The target is a bacterial thioesterase domain-containing protein.

Target sequence: MEAGRLVVEFDVGDEHLTFIGNMHGGCLAALCDHCLGVVLYPVMPPGSWAATTEFKVNYLRPVSGGTCRATAVIESMTKRSAVVTIRVENEGRLAAIAQGTCTVKLAEEKVG

Starting minibinder sequence: ELKLSEEDIENATIEREKNRLYLNIGGETVQLPPLFPRPFYFLFPKGKRYSEYNSLPDFDLYAEPSKDGKTAIVEVSAEIDGKRLRKRFNVKLQ

Structure prediction before any mutation:
Amino acid sequence: MEAGRLVVEFDVGDEHLTFIGNMHGGCLAALCDHCLGVVLYPVMPPGSWAATTEFKVNYLRPVSGGTCRATAVIESMTKRSAVVTIRVENEGRLAAIAQGTCTVKLAEEKVG
Amino acid sequence: ELKLSEEDIENATIEREKNRLYLNIGGETVQLPPLFPRPFYFLFPKGKRYSEYNSLPDFDLYAEPSKDGKTAIVEVSAEIDGKRLRKRFNVKLQ
């Protein structure tokens, strides 16, 4: 497995569901936005900063319970930007996919 | 490429610098996920957990902040010579 990967899981709660019993897409989008920034930290110098510039989510299946598992992968990274994809699975089935761009500010590192 | 040893797991430490947490392992310093209470973390306060937070060297990170946001469990693990080794930390987030 290559560096630049992150998994975030959470259990679906009643507070995430609409009155129809499906998770609001905004909850999944918030998870994706979170993953976009966090996946970059282990591959940046300590003290570096990343912020989401934009992302898109496609909702593929309704989510009504169980566990959601988001897998984020860095697809490309430069000194100033990164492109990240996210796949969200619910109980083993793909529920959403996302792609986004982060602005990156690398901290200065000492060169050995 | 870097490979972890049993001693690297055993000697791993977590240090805090203000609102950032850093894992020191195998001679590397890796910033941990933002575990401190933040506005969007309240959407998923319970059960949110991080894994496969991969870096070089090759290790797995599990991290789960507490419900009240005051502490977190962080666990570092790796497969070394066919055995899964792990070290758990209980960190204060204040």

Every structure and binding outcome described here is predicted by computation, not measured.

## Step 1: E52A+P57K

Binder E52, on a strand, forms a salt bridge with target R5 and lies against V7; binder loop residue P57 has no steady contact. Predicted binding is much stronger, and this becomes the parent. Both new residues only graze the target, but the pose shifts: binder S51 now pairs its backbone with target E9 instead of V7, and binder Q31 gains backbone partners in target P45 and G47. Losing the salt bridge may let the strand slide into a better register.

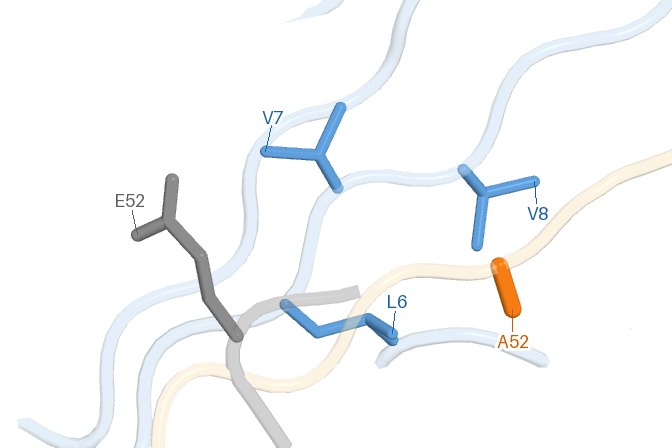
E52A near target L6, V7 and V8, with the old binder laid onto the new pose (old side chain gray, new orange, target residues blue). Here and below, any dashes link polar atoms that lie close in one sampled model; the text counts only contacts that most of the models share.

## Step 2: P34L+S55Y

Binder P34 rests on target Y41, while binder S55 touches target M1 and pairs with the G4 and R5 backbone. The modelled interface deteriorates sharply. L34 makes no steady contact, Y55 only brushes target E2 and A3, and backbone bonds disappear along the binder strand. Tyrosine may be too bulky here, though either change could be responsible.

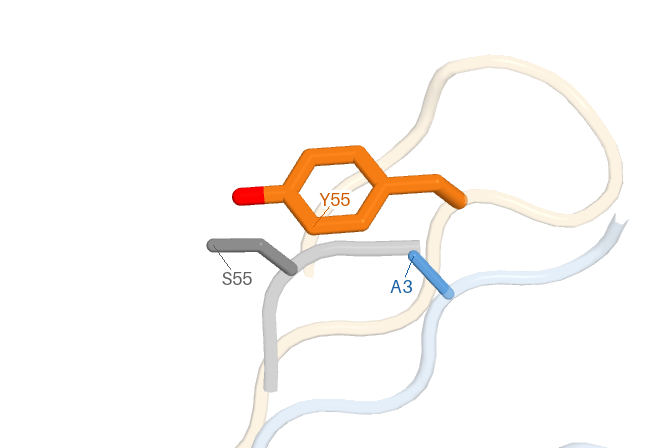
S55Y beside target A3, with the old binder laid onto the new pose.

## Step 3: N54H+S55T

Binder N54 only skims target R5, L6, V38, V39 and P42; its neighbour S55 pairs with target G4 and R5. The predicted effect is positive, and both changes carry forward. H54 settles against target L6, V38, V39 and P42, while T55 keeps the backbone bonds. The ring probably fills this nonpolar patch better than asparagine does.

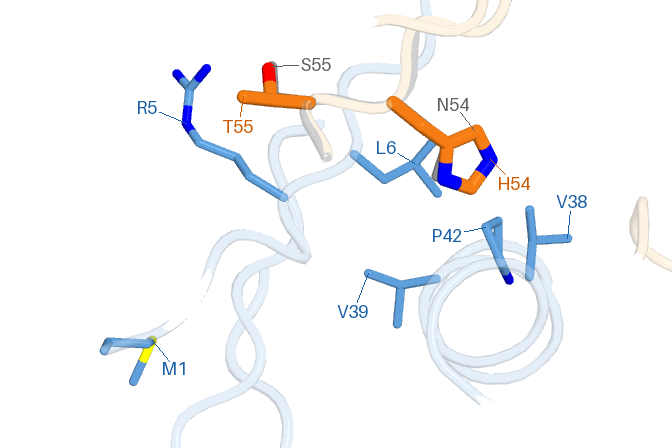
N54H+S55T among target M1, R5, L6, V38, V39 and P42.

## Step 4: P33A+Y50F

Binder P33 touches target V38; binder Y50 contacts target V8 and H34, hydrogen-bonding to the latter. Predicted binding is weaker. A33 still reaches target V38, but F50 keeps only the V8 contact. The missing hydroxyl is a plausible cause, although replacing proline could also loosen the binder loop.

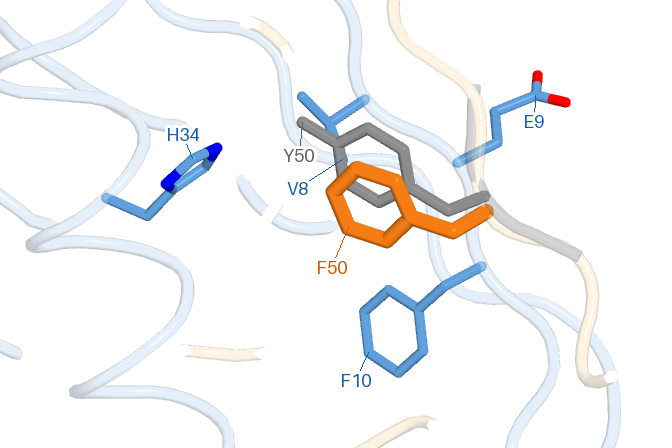
Y50F with target V8, E9, F10 and H34.

## Step 5: H54D+T55I

Binder H54 covers the nonpolar patch around target V39, and binder T55 pairs with target G4 and R5. The predicted effect is strongly negative. The variant cannot be placed reliably, so its contacts are unknown. Burying a charged aspartate among nonpolar groups would probably be costly, but isoleucine may contribute too.

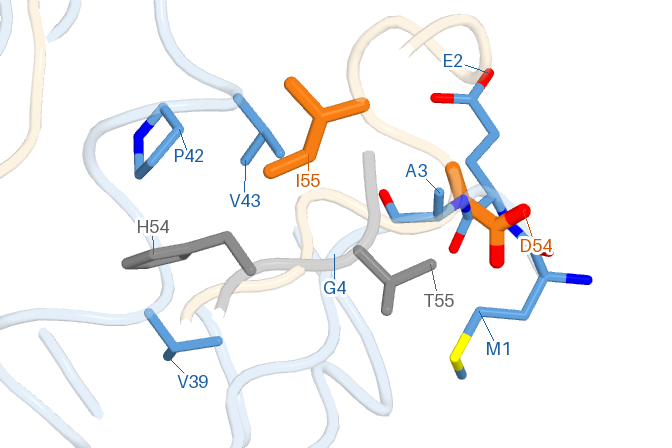
H54D+T55I laid onto the parent's pose, near target G4, V39, P42 and V43.

## Step 6: E17V+F44A

Binder E17 has no steady contact, whereas binder F44 leans on target F10, L31 and H34. Predicted binding is about the same, and the parent stays. Neither new residue engages the target, but binder L43, P45 and K48 pick up target L31, H16 and D11, respectively, perhaps compensating for the lost ring.

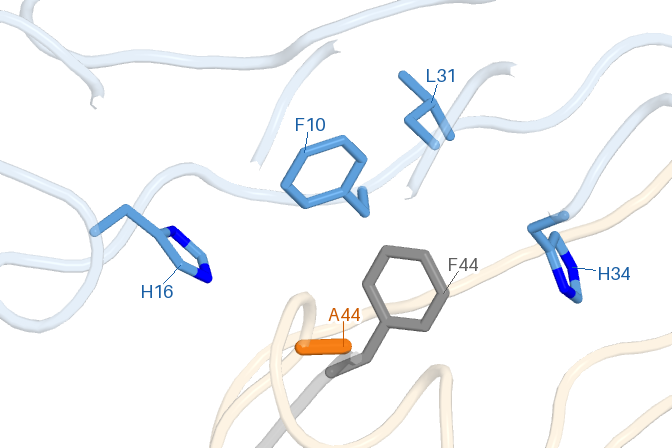
F44A with target F10, H16, L31 and H34.

## Step 7: R49H+H54I

Binder R49 forms salt bridges with target E9 and D11, and binder H54 sits on the nonpolar patch. The predicted effect is roughly neutral, so neither change is kept. H49 loses the bridges but retains a backbone bond to target D11; I54 still touches target L6 and V38. Backbone pairing and nonpolar cover may be enough here.

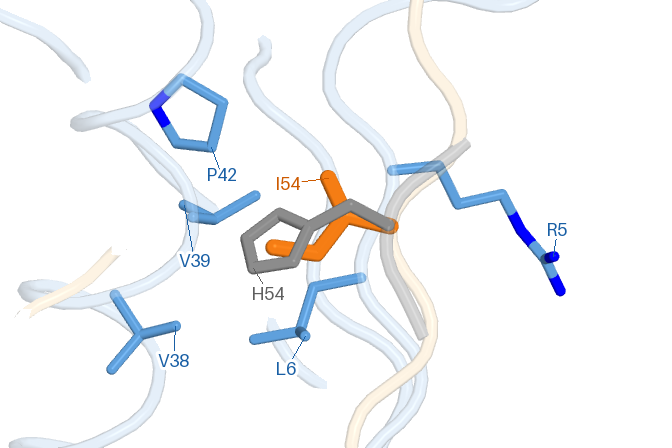
H54I with target R5, L6, V38, V39 and P42.

## Step 8: R20V+F44R

Binder R20 touches target G47 and bonds to the S48 backbone; binder F44 contacts target F10, L31 and H34. The modelled interface holds about level, and the parent remains. Both positions lose their contacts, while binder F42, L43 and P45 gain some. Neither original side chain appears essential.

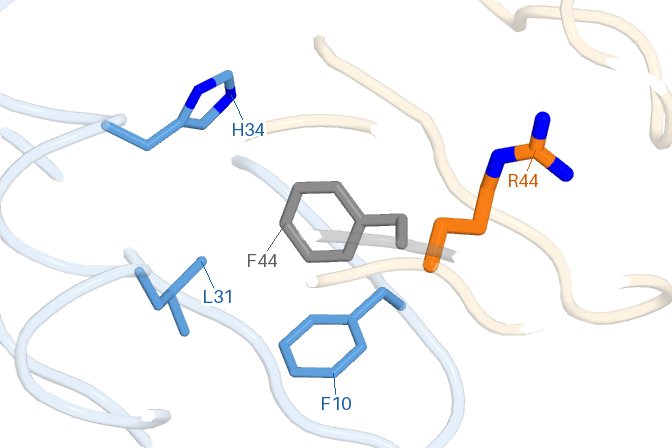
F44R with target F10, L31 and H34.

## Step 9: T29W+A52E

Binder T29 rests on target P46, and binder A52 grazes target L6, V7 and V8. The modelled interface improves, giving a new parent. W29 only brushes target P46. The restored E52 now hydrogen-bonds to target H34 rather than bridging to R5, and binder R49 adds a bond to target T67. The shifted register seems to give glutamate a useful new partner, though the two changes are not tested separately.

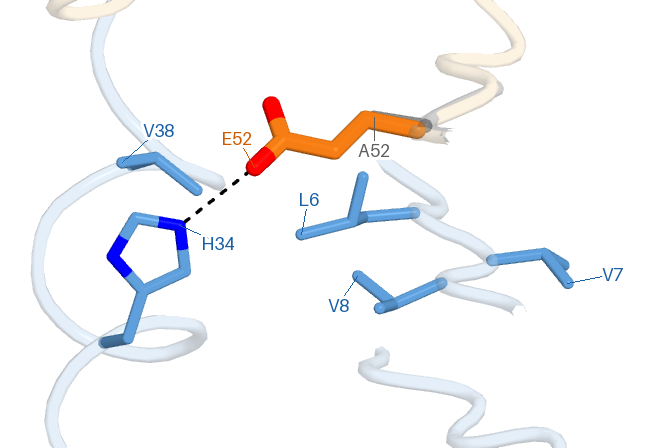
A52E with target L6, V7, V8, H34 and V38.

## Step 10: L43R+R49A

Binder L43 nestles against target C27 and A30, its backbone bonding to H16; binder R49 engages target E9, D11 and T67. Predicted binding is far weaker. No trustworthy pose emerges. Putting charge on a nonpolar helix face and removing the salt bridges could each do harm.

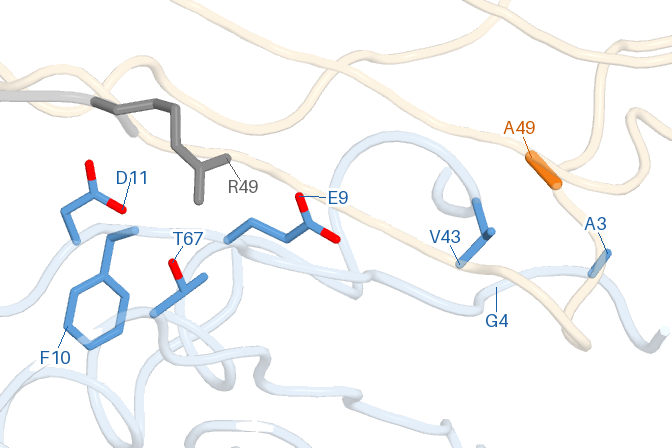
R49A laid onto the parent's pose, near target E9, F10, D11 and T67.

## Step 11: E7S+K57P

Binder E7 makes no steady contact, and binder K57 just reaches target A3. Predicted binding hardly moves, and the parent is retained. S7 stays out of the interface, while P57 lies against target A3. Tolerance of the original proline hints that lysine mattered little in step 1.

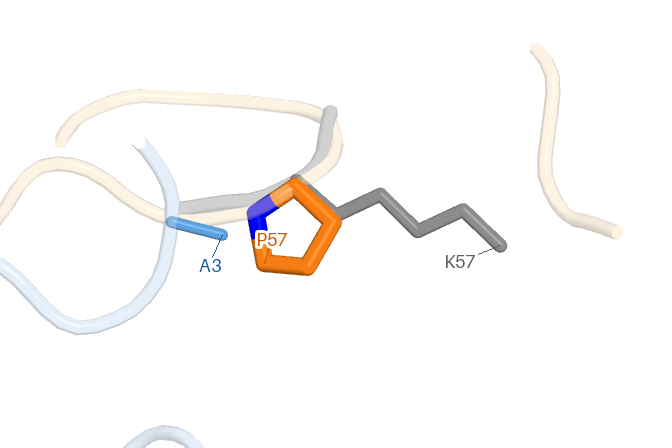
K57P beside target A3.

## Step 12: S51N+T55D

Binder S51 pairs its backbone with target E9, as binder T55 does with target G4 and R5. The modelled interface deteriorates greatly. In a shifted pose, N51 pairs with target V7, as position 51 did at the start, and D55 bonds to the target A3 backbone. Loss of the parent's register is the likely cost.

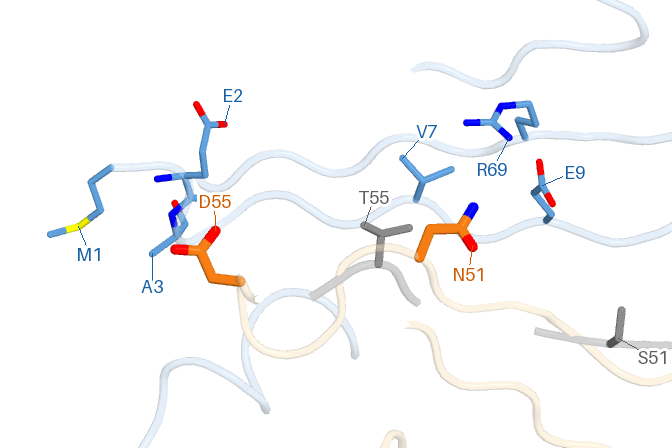
S51N+T55D near target A3, V7 and E9, with the old binder laid onto the new pose.

## Step 13: R20Q+Q31H

Binder R20 contacts target G47 and S48; binder Q31 hydrogen-bonds to the backbone of target Y41, G47 and S48. A large negative effect is predicted. The pose moves, and both new residues merely lean on target Y41. Since R20 was dispensable in step 8, suspicion falls on Q31H, whose ring may be unable to mimic the flexible amide.

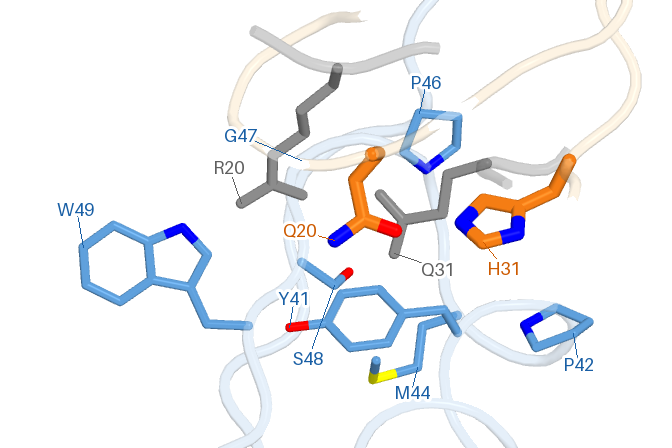
R20Q+Q31H with target Y41, P46, G47 and S48.

## Step 14: H54N+L61V

Binder H54 contacts target L6, V39 and P42, the last of which binder L61 also grazes. Predicted binding becomes much weaker. Neither replacement holds a contact, and as the pose shifts, binder Y22, V30 and Q31 lose their packing against target P46 or P42. This fits an anchoring role for position 54, without clearing L61V.

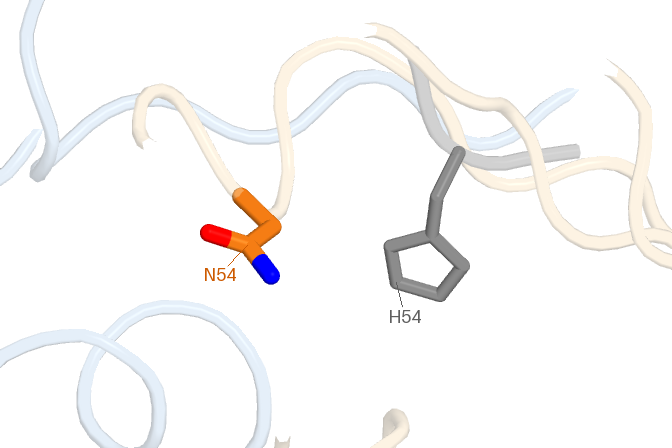
H54N, with the old binder laid onto the new pose and no target residue close enough to draw.

## Step 15: L43F+K48H

Binder L43 contacts target H16, C27 and A30; binder K48 skims target G13 and E15. The predicted effect is markedly negative. F43 keeps leucine's contacts, H48 meets target V8, and binder R49 loses its bond to target T67. These modest differences do not explain so large a drop.

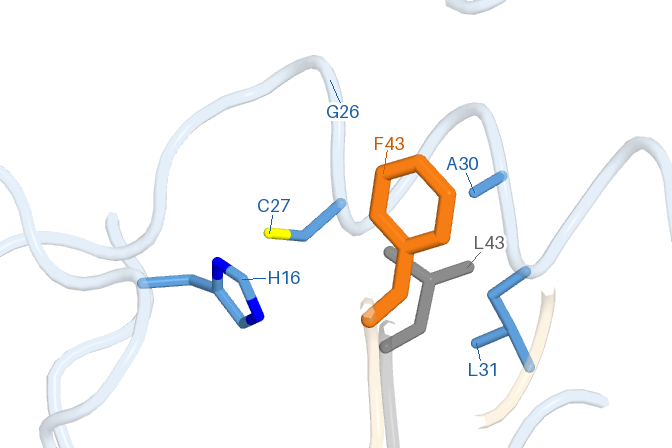
L43F with target H16, G26, C27, A30 and L31.

## Step 16: R20F+F44L

Binder R20 meets target G47 and S48, and binder F44 lies on target F10 and L31. Here the modelled interface deteriorates severely. F20 only brushes target S48. L44 contacts target A30, L31 and H34, but the pose shifts and binder R49 regains its starting backbone partner, target E9. Both positions tolerated other replacements, so the rearrangement probably matters more than the lost side chains.

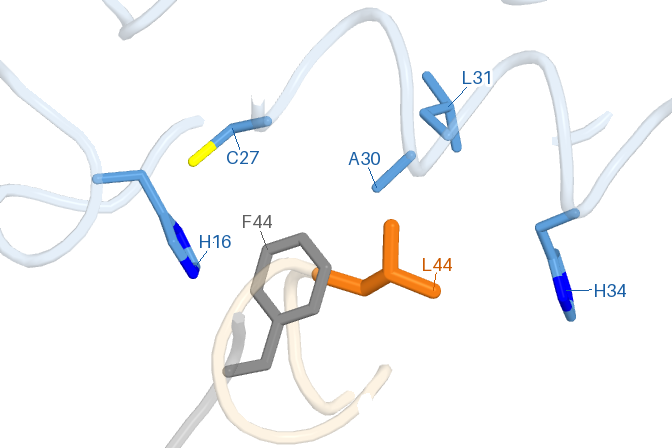
F44L near target A30, L31 and H34, with the old binder laid onto the new pose.

## Step 17: F44I+E52L

Binder F44 touches target F10 and L31, while binder E52 hydrogen-bonds to target H34. Predicted binding is weaker than the parent's. I44 only grazes target H16, L52 rests on target L6, and binder R49 loses target T67. Leucine cannot replace glutamate's hydrogen bond, which may account for part of the decline.

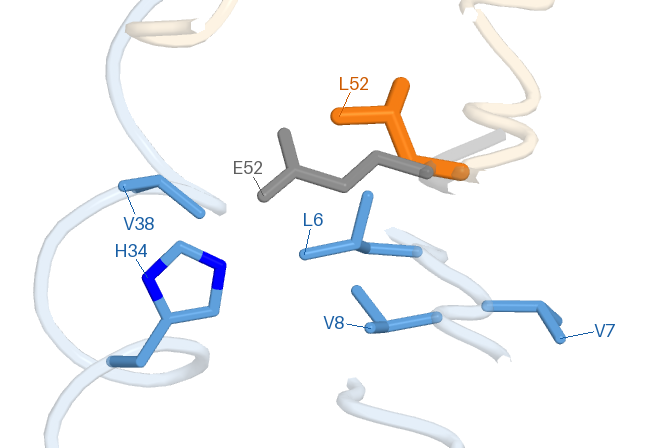
E52L with target L6, V7, V8, H34 and V38.

## What the predictions favor

The best design comes from step 9, with far stronger predicted binding than the start and a confidently modelled interface. Its net changes are T29W+N54H+S55T+P57K.

Final sequence: ELKLSEEDIENATIEREKNRLYLNIGGEWVQLPPLFPRPFYFLFPKGKRYSEYHTLKDFDLYAEPSKDGKTAIVEVSAEIDGKRLRKRFNVKLQ

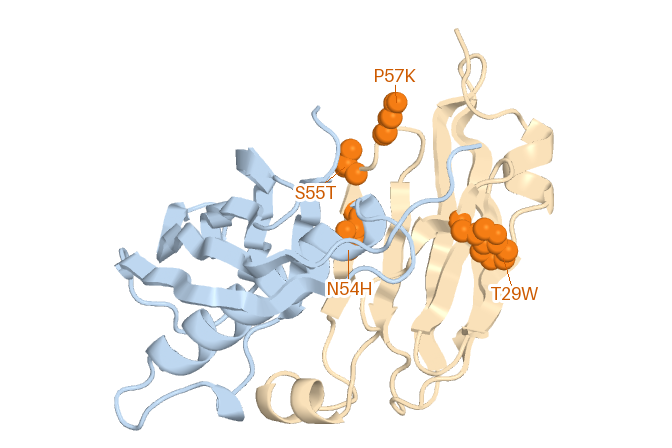
The final complex, with the target pale blue, the binder pale orange and side chains that differ from the start as orange spheres.

The predictions favor a binder strand in one register, pairing binder R49, S51, Y53 and T55 with target D11, E9, V7 and G4/R5, respectively. Small hydroxyl-bearing residues suit binder positions 51 and 55. Binder position 54 appears to need histidine or a nonpolar residue such as isoleucine over the patch around target L6.

Around that strand, the models prefer polar groups with specific partners: binder Q31 for the backbone of target Y41, G47 and S48, and binder Y50 and E52 for target H34. Leucine suits binder position 43, against target C27 and A30. Arginine at binder position 49 complements target E9 and D11, though histidine is tolerated. Binder positions 20 and 44 can give up their contacts, but not every replacement is harmless.

Because changes come in pairs, single-residue preferences remain inferences. The predictions argue against aspartate or asparagine at binder position 54, bulky or acidic residues at 55, arginine or phenylalanine at 43, and changes that pull the strand back toward its starting register.